# Mutations in a minibinder against a pyridoxamine 5'-phosphate oxidase domain protein

The binder covers a surface of helix, strand and loop, where aliphatic side chains lie among charged ones. This surface belongs to a pyridoxamine 5'-phosphate oxidase N-terminal domain-containing protein from Actinomycetota, and the sequence shown may be a single domain of it. All structures and binding outcomes here are computed, and none is measured.

Target sequence: MPMTREEIDTFLAEARLCALATVDERGRPRVRPLWYLWRDGAFWFTTRLEARHTGRDLAVSPRVAVSVASEERPYRAVVAHGHPEVVGKNEELLLAISTRYGQAQGRTWTTQVMEEPDRVVLRMTPQTLISWDYGRDD

Starting binder, 76 residues: SYDDNTPEGKRKRKVHKIITKLYVNQVRRAPGKSEASKEREIAKIRRIVKKNAKKGDVAGAIEEVGKSVAEWEASN

Modelled complex:
């Protein structure tokens, strides 16, 4: 059964990992686990534009997919598609993303990556968003 | 002076190219803007990136282009 918006917001608010899917310059798919923040009806990520495949893939194929799935019962999933927009390097947003996965560790990590010249935050407002809770009746 | 033919210089050229492509794509997708307005902003993006690329300044390109596009998006 599809989840309600409130259920989706609650599910995504937990510090889960997403799977981010991109397409490279030769049309090949790439998928990687990534930290995310769900805020203001959008996914927020961080990457390095040159030092990671994500930035290079986005430069040639800007549409992406995001999947967040539970690892525990009831099994649930959220899948979204859209075009990430560059927000630039923003310490408040980097902290908001990273400290979901550990307060002290996130702060230390954020201090370090502020020195990376190609570090950016990406925002993706879903153009499509689907969800499912497999633990409920069809 | 900055030498853009070293391995470091070639890497920085690639980053500036990535910055251009990402922001041009973003401008082209922007709602509520005329095609003429989009082409003017794209030309501005290319000029800003070219200026920063001559200095090997990746962070400056991101900051300057990001500011220009944000102001352009907000202008309506």
């Amino acid at each position: 059964m599809p989840m309600t918006r409130e259920e989706i917001d609650t599910f995504l608010a937990e510090a889960r990992l997403c799977a981010l899917a991109t397409v490279d310059e030769r049309g090949r798919p790439r998928v990687r686990p990534l930290w995310y923040l769900w805020r203001d009806g959008a996914f927020w990520f961080t990457t390095r534009l040159e030092a990671r495949h994500t930035g290079r893939d986005l430069a040639v194929s800007p549409r992406v997919a995001v999947s967040v799935a539970s690892e525990e019962r009831p099994y649930r999933a959220v899948v979204a598609h859209g075009h990430p927009e560059v927000v630039g390097k923003n310490e408040e947003l980097l902290l908001a993303i990273s400290t979901r996965y550990g307060q002290a560790q996130g702060r230390t990590w954020t201090t370090q990556v502020m020195e990376e010249p190609d570090r950016v935050v990406l925002r993706m407002t879903p153009q499509t968003l689907i969800s499912w809770d497999y633990g409920r009746d069809d | 002076s900055y030498d853009d033919n070293t391995p470091e210089g070639k890497r920085k050229r690639k980053v500036h190219k990535i910055i251009t492509k990402l922001y041009v794509n973003q401008v082209r997708r922007a709602p509520g803007k005329s095609e003429a307005s989009k082409e003017r902003e794209i030309a501005k993006i290319r000029r800003i990136v070219k200026k920063n690329a001559k200095k090997g300044d990746v962070a400056g390109a991101i900051e300057e282009v990001g500011k220009s596009v944000a102001e352009w998006e907000a202008s309506n």

On binder helix 1, Ile18 contacts target Leu49, Gly55 and Arg56, while Leu22 sits against target Leu49, Leu58, Ala59 and Val86. Binder Gln26 hydrogen bonds to the backbone of target Val86, and helix 3 meets target Pro117, Asp118 and Val120. Each trial mutates the binder and is compared with the parent, the best design at that point.

Trial 1. Predicted affinity for the p.Arg11Lys/p.Leu22Ile/p.Ile62Arg variant goes down. On helix 1, Lys11 only grazes target Glu50, which the arginine lies against, and Ile22 loses the leucine's contact with target Val86. On helix 3, Arg62 hydrogen bonds to the backbone of target Pro117, but leaves target Asp118 and brings a positive charge near target Lys89. Looser packing and repulsion may both contribute. The starting design remains the parent.

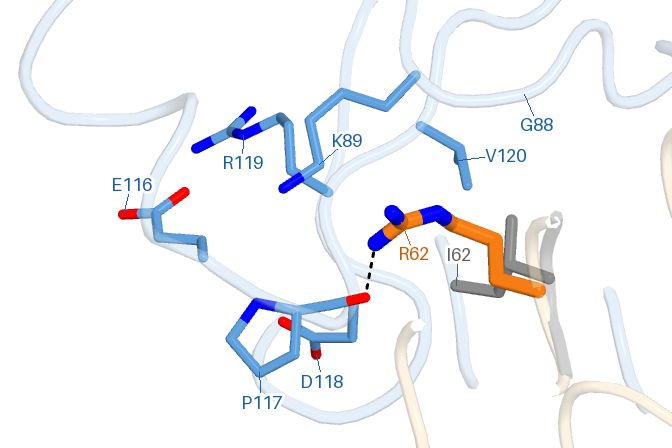
Binder p.Ile62Arg, with the old side chain gray and the new one orange, near target Lys89, Pro117, Asp118 and Val120 in blue. Throughout, dashed lines are the polar contacts of just the one model drawn; some don't hold up in repeat predictions, and the text doesn't count them.

Trial 2. As for p.Val58Ile, the binder ends up binding better in the prediction. This helix 3 position rests on target Pro117 and Asp118 both before and after. Isoleucine keeps valine's β-branch and adds one carbon, so it probably fills the space against the same loop more fully. The mutation is carried forward.

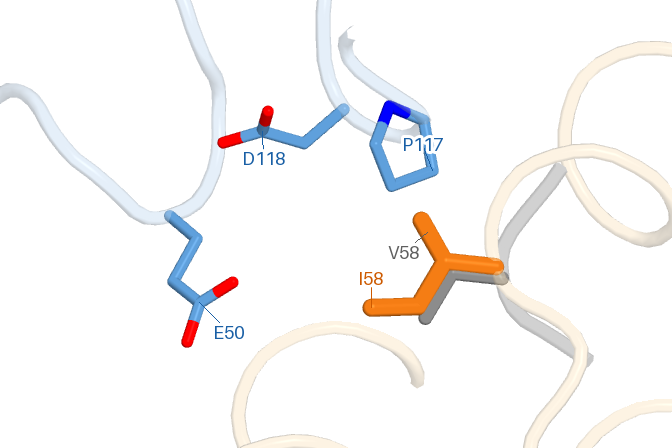
Binder p.Val58Ile with target Glu50, Pro117 and Asp118.

Trial 3. Carrying p.Arg11Glu/p.Lys21Ile/p.Leu22Gln/p.Ile58Met, the binder is expected to attach far less firmly. It cannot be placed reliably on the target, so only the old contacts offer clues. In the parent, Arg11 forms a salt bridge with target Glu50, Lys21 touches target Ala59, and Ile58 meets the target's Pro117 loop. Reversing the charge at binder position 11 and putting a polar amide among the nonpolar partners of Leu22 are plausible costs, though neither is isolated. The parent is retained.

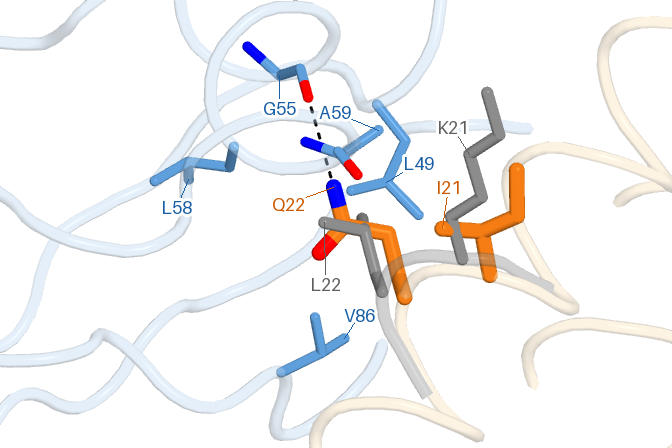
Binder p.Leu22Gln/p.Lys21Ile with target Leu49, Leu58, Ala59 and Val86.

Trial 4. The modelled interface after p.Lys14Arg/p.Glu41Leu/p.Gly66Ser is more stable. Position 14 on helix 1 and position 41 on helix 2 have no lasting contact with the target in either form. Ser66 on helix 3 newly brushes target Val87 and Gly88, while binder Arg11 loses its salt bridge to target Glu50. These contacts hardly explain the gain, although replacing a flexible glycine may steady the helix. All three mutations enter the parent.

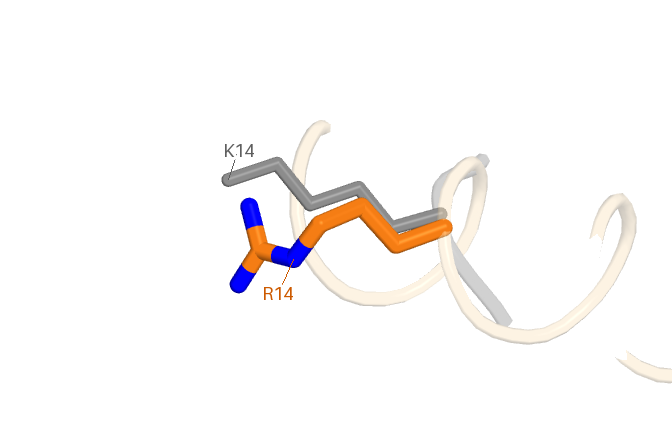
Binder p.Lys14Arg, with no target residue near enough to draw.

Trial 5. When p.Gln26Tyr/p.Arg29Tyr/p.Ile62Leu/p.Glu73Trp is introduced into the parent, predicted binding declines sharply. On helix 1, Tyr26 hydrogen bonds to target Glu85 in place of the Val86 backbone, and Tyr29 keeps target His83 while adding Pro62. On helix 3, Leu62 exchanges target Asp118 and Val120 for Gly88, and Trp73 finds no steady partner. Binder Ile18 also shifts from target Gly55 and Arg56 toward Glu50. The new contacts apparently cannot replace the backbone bond and the original packing, and the variant is dropped.

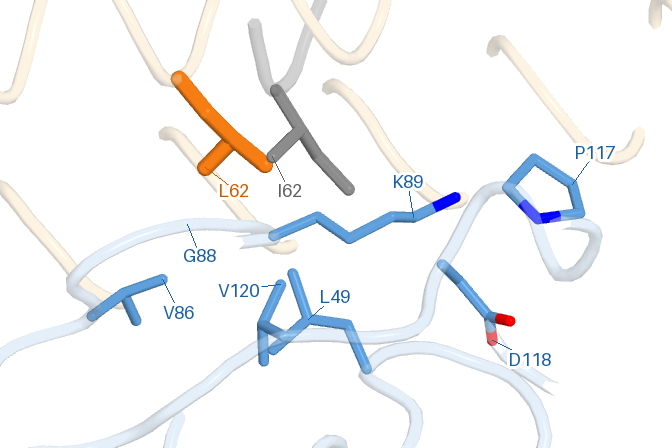
Binder p.Ile62Leu with target Gly88, Asp118, Val120 and their neighbors.

Trial 6. With p.Glu71Ala, computed binding holds about steady. Neither side chain at this helix 3 position engages the target, which may be why removing the charge matters little. The parent keeps Glu71.

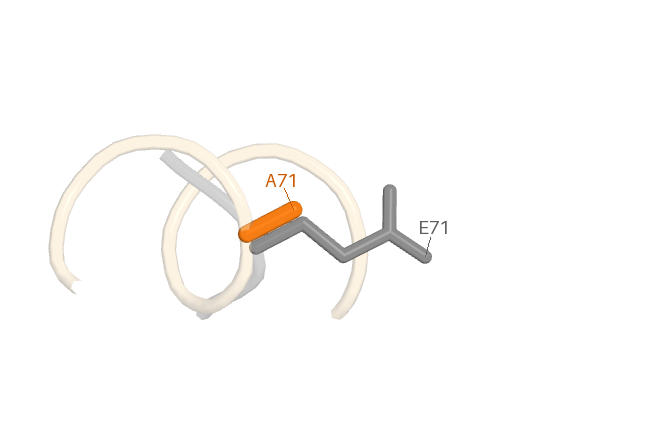
Binder p.Glu71Ala, with no target residue within drawing range.

Trial 7. Predicted affinity for the p.Lys50Arg variant stays about the same. The exchange preserves a positive charge on binder helix 2, and neither residue makes a persistent target contact, so the interface presumably sees little difference. The mutation is not adopted.

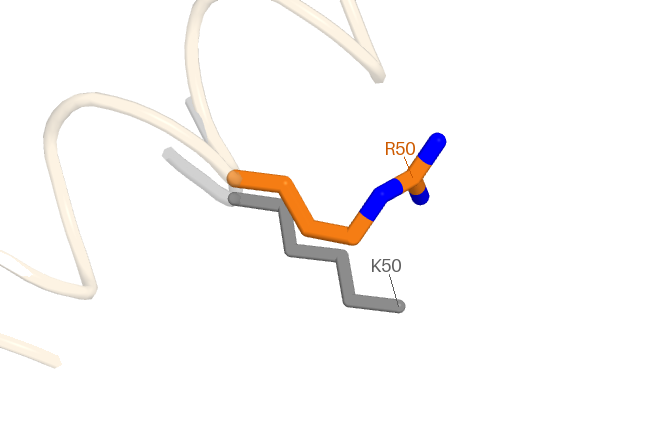
Binder p.Lys50Arg, with no target residue close enough to show.

Trial 8. As for p.Tyr23Leu/p.Arg29Glu/p.Ile58Trp/p.Ser66Glu, the binder ends up with far worse predicted binding. No dependable bound arrangement emerges. In the parent, Tyr23 lies on target Val86, Arg29 on target His83, and Ile58 on target Pro117 and Asp118, while Ser66 skims target Val87 and Gly88. Tryptophan may be too bulky for the loop, and the added glutamates may be unfavorable near target Glu85, but the effects cannot be separated. The parent stands.

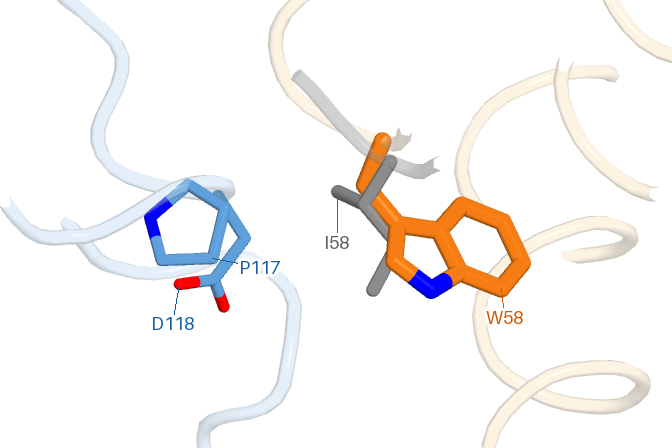
Binder p.Ile58Trp, overlaid on the parent's pose, with target Pro117 and Asp118.

Trial 9. Carrying p.Asp4Pro/p.Asn52His/p.Glu71Ala/p.Glu73Ser, the binder is predicted to attach more firmly. Its positions 4 (loop), 52 (helix 2) and 71 (helix 3) have no regular target partner before or after. Glu73 on helix 3 lies near target Glu85, and Ser73 removes that pairing of negative charges without adding a contact. Relief of repulsion is a reasonable explanation, and p.Glu71Ala alone is about neutral in trial 6, but the proline and histidine may also contribute. All four mutations are carried forward.

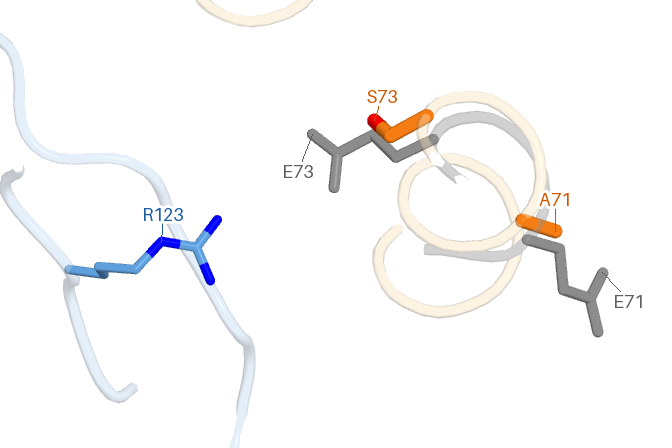
Binder p.Glu73Ser/p.Glu71Ala with target Arg123.

Trial 10. The computed interface after p.Ile19Leu/p.Leu22Phe/p.Ser66Met is far less stable. On helix 1, Leu19 makes fuller contact with target Leu49, and Phe22 keeps the partners of Leu22 while reaching target Leu122. Binder Met66 settles on target Val87. Elsewhere, however, binder Ile18 loses target Arg56, and binder Ile58 and Ala59 lose target Asp118 and Pro117, respectively. The added bulk may prop the helices away from these contacts. The parent is unchanged.

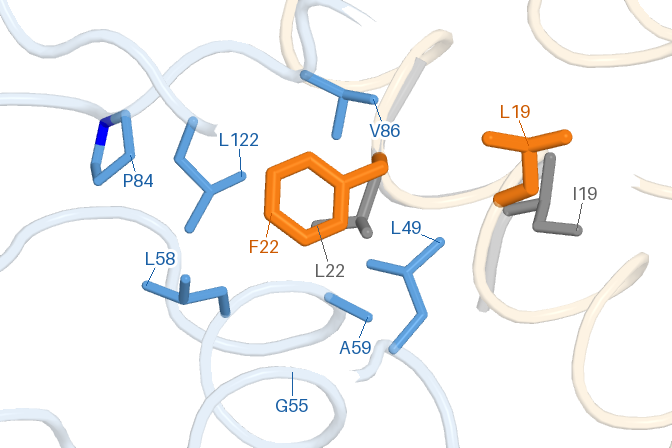
Binder p.Leu22Phe/p.Ile19Leu with target Leu49, Leu58, Ala59, Val86 and Leu122.

Trial 11. When p.Arg14Pro/p.Ile45Val/p.Ser66Ala is introduced into the parent, modelled binding declines. Binder positions 14 and 45 still lack steady contacts, and Ala66 touches target Val87 and Gly88 as lightly as serine does. Binder Tyr23 even gains a hydrogen bond to the backbone of target Val86, so the contacts do not account for the decline. Proline may disrupt helix 1, and the smaller valine may loosen packing around helix 2. None of the mutations is kept.

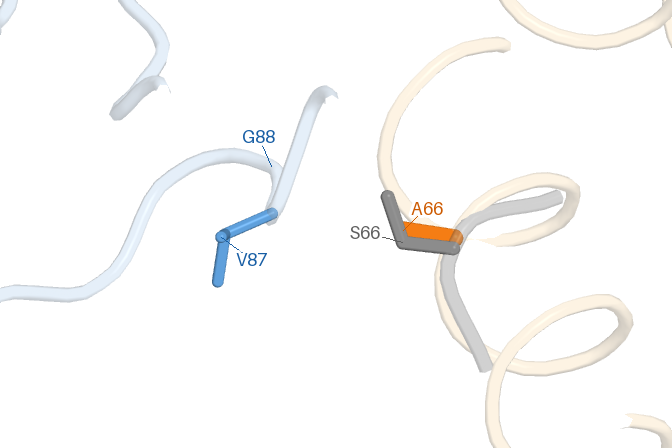
Binder p.Ser66Ala with target Val87 and Gly88.

Trial 12. With p.Leu22Trp, predicted binding weakens greatly. Binder Trp22 retains target Leu49, Leu58, Ala59 and Val86, reaches target Leu122, and hydrogen bonds to the backbone of target Gly55. This single mutation shows that extra contacts need not make a better design. The hydrophobic patch probably accommodates a large, rigid ring only with strain, which would also fit the phenylalanine variant in trial 10. The parent keeps Leu22.

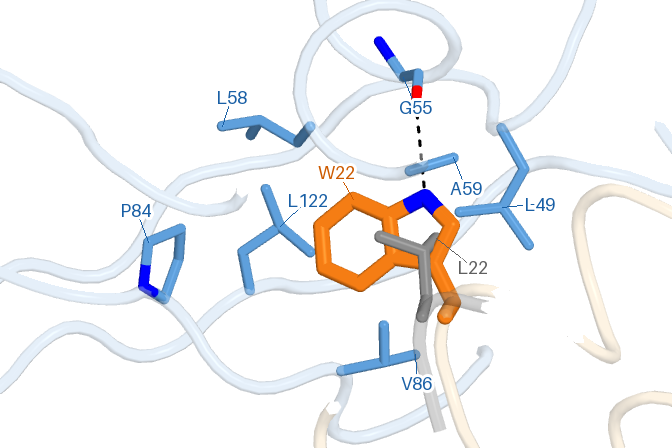
Binder p.Leu22Trp with target Leu49, Gly55, Leu58, Ala59, Val86 and Leu122.

Trial 13. Predicted affinity for the p.Ile18Met variant goes down. In the current parent, Ile18 on helix 1 lies against target Leu49, Arg56 and Ala59. Methionine keeps Arg56 but trades the nonpolar partners for target Glu50, and binder Leu22 loses target Val86. New contacts from binder Arg29 to target Pro62 and from binder Ile62 to target Leu49 do not appear to compensate. Compact isoleucine likely seats the helix better than flexible methionine, and it is retained.

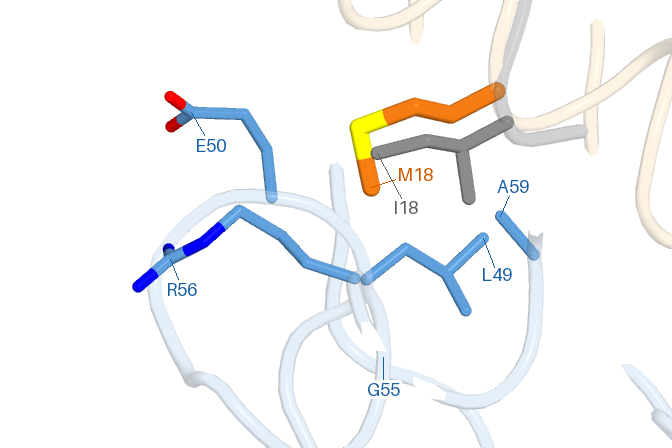
Binder p.Ile18Met with target Leu49, Glu50, Arg56 and Ala59.

Trial 14. As for p.Ile18Gly/p.Gln26Leu/p.Ile58Met, the binder is expected to end up binding far worse. It also sits differently on the target. Binder Gly18 keeps only a faint contact with target Ala59, and binder Met58 loses hold of target Pro117 and Asp118. Binder Leu26, whose side chain cannot hydrogen bond, moves from target Glu85 and Val86 to Val87. Losing anchors on both helices together probably explains the shift. The variant is discarded.

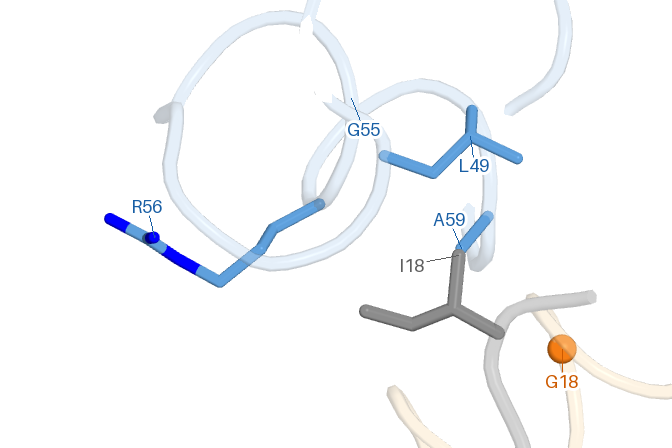
Binder p.Ile18Gly with target Leu49, Gly55, Arg56 and Ala59.

Trial 15. Carrying p.Arg11Tyr/p.Lys21Phe/p.Leu22Ala, the binder is predicted to attach much less firmly. On helix 1, Tyr11 rests against target Glu50 but cannot form the salt bridge that Arg11 again makes in this parent, and Phe21 scarcely reaches target Ala59, the lysine's partner. Binder Ala22 keeps target Ala59 but loses Leu49, Leu58 and Val86. An underfilled hydrophobic patch is a likely cost, alongside the lost charge pair. The parent stays.

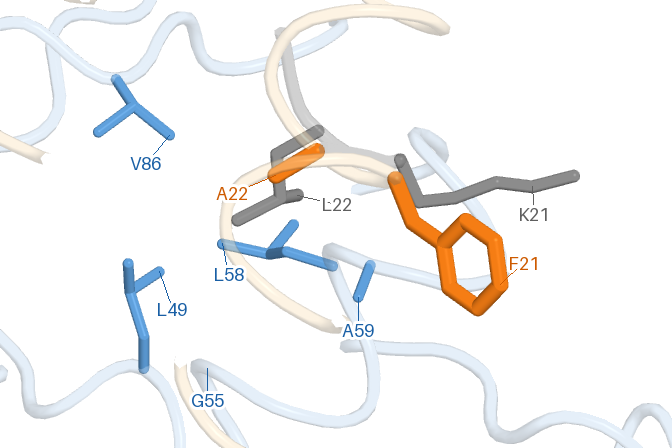
Binder p.Leu22Ala/p.Lys21Phe with target Leu49, Leu58, Ala59 and Val86.

Trial 16. The modelled interface after p.Leu22Ile/p.Tyr23Met/p.Gln26Tyr is less stable. On helix 1, Ile22 loses target Leu49 and Ala59, Met23 keeps target Val86 and adds Glu85, and Tyr26 again hydrogen bonds to target Glu85 instead of the Val86 backbone. Helix 1 gains contacts elsewhere, but helix 3 loses some with target Pro117 and Asp118. As in trial 1, isoleucine covers only part of the leucine's patch, suggesting that the branch point matters, though neither trial isolates it. The mutations are not adopted.

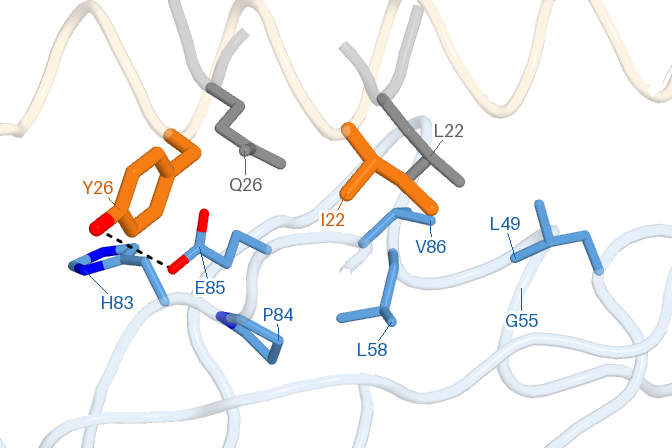
Binder p.Leu22Ile/p.Gln26Tyr with target Leu49, Leu58, Glu85 and Val86.

The best design overall is that of trial 9, which carries p.Asp4Pro/p.Lys14Arg/p.Glu41Leu/p.Asn52His/p.Val58Ile/p.Gly66Ser/p.Glu71Ala/p.Glu73Ser. Its predicted binding is far better than that of the starting design, and its interface is modelled with confidence.

Final binder: SYDPNTPEGKRKRRVHKIITKLYVNQVRRAPGKSEASKERLIAKIRRIVKKHAKKGDIAGAIEEVSKSVAAWSASN

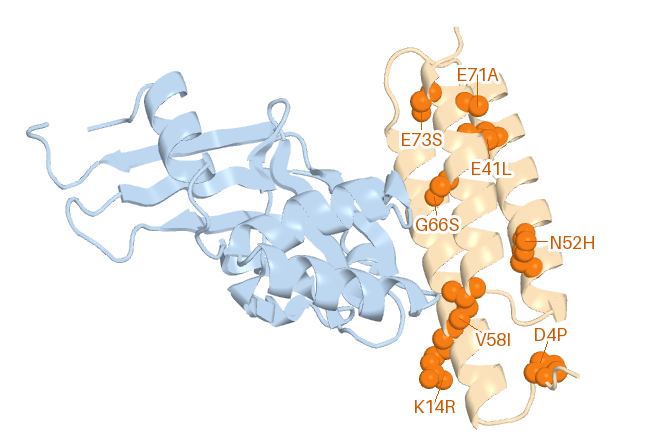
The final complex, with the target pale blue, the binder pale orange, and side chains that differ from the start as orange spheres.

Against this target, the predictions favor medium-sized aliphatic side chains at the center of the interface. On binder helix 1, Leu22 covers target Leu49, Leu58, Ala59 and Val86, with Ile18 beside it. Tryptophan at 22 and methionine at 18 each lower predicted binding alone, and every combination that alters either position also fares worse. On helix 3, isoleucine outperforms valine at 58 against target Pro117 and Asp118, with binder Ala59 also on Pro117 and binder Ile62 reaching target Asp118 and Val120.

Around this center, the favored design keeps Gln26 for its hydrogen bond to the backbone of target Val86, and a positive Arg11 opposite target Glu50. Binder Val15, Lys21, Tyr23 and Arg29 supply the flanking contacts. Evidence from combined mutations, which is less certain, supports small, neutral serines at binder positions 66 and 73. It argues against negative charge near target Glu50 or Glu85, positive charge near target Lys89, methionine or tryptophan at binder position 58, and proline within helix 1.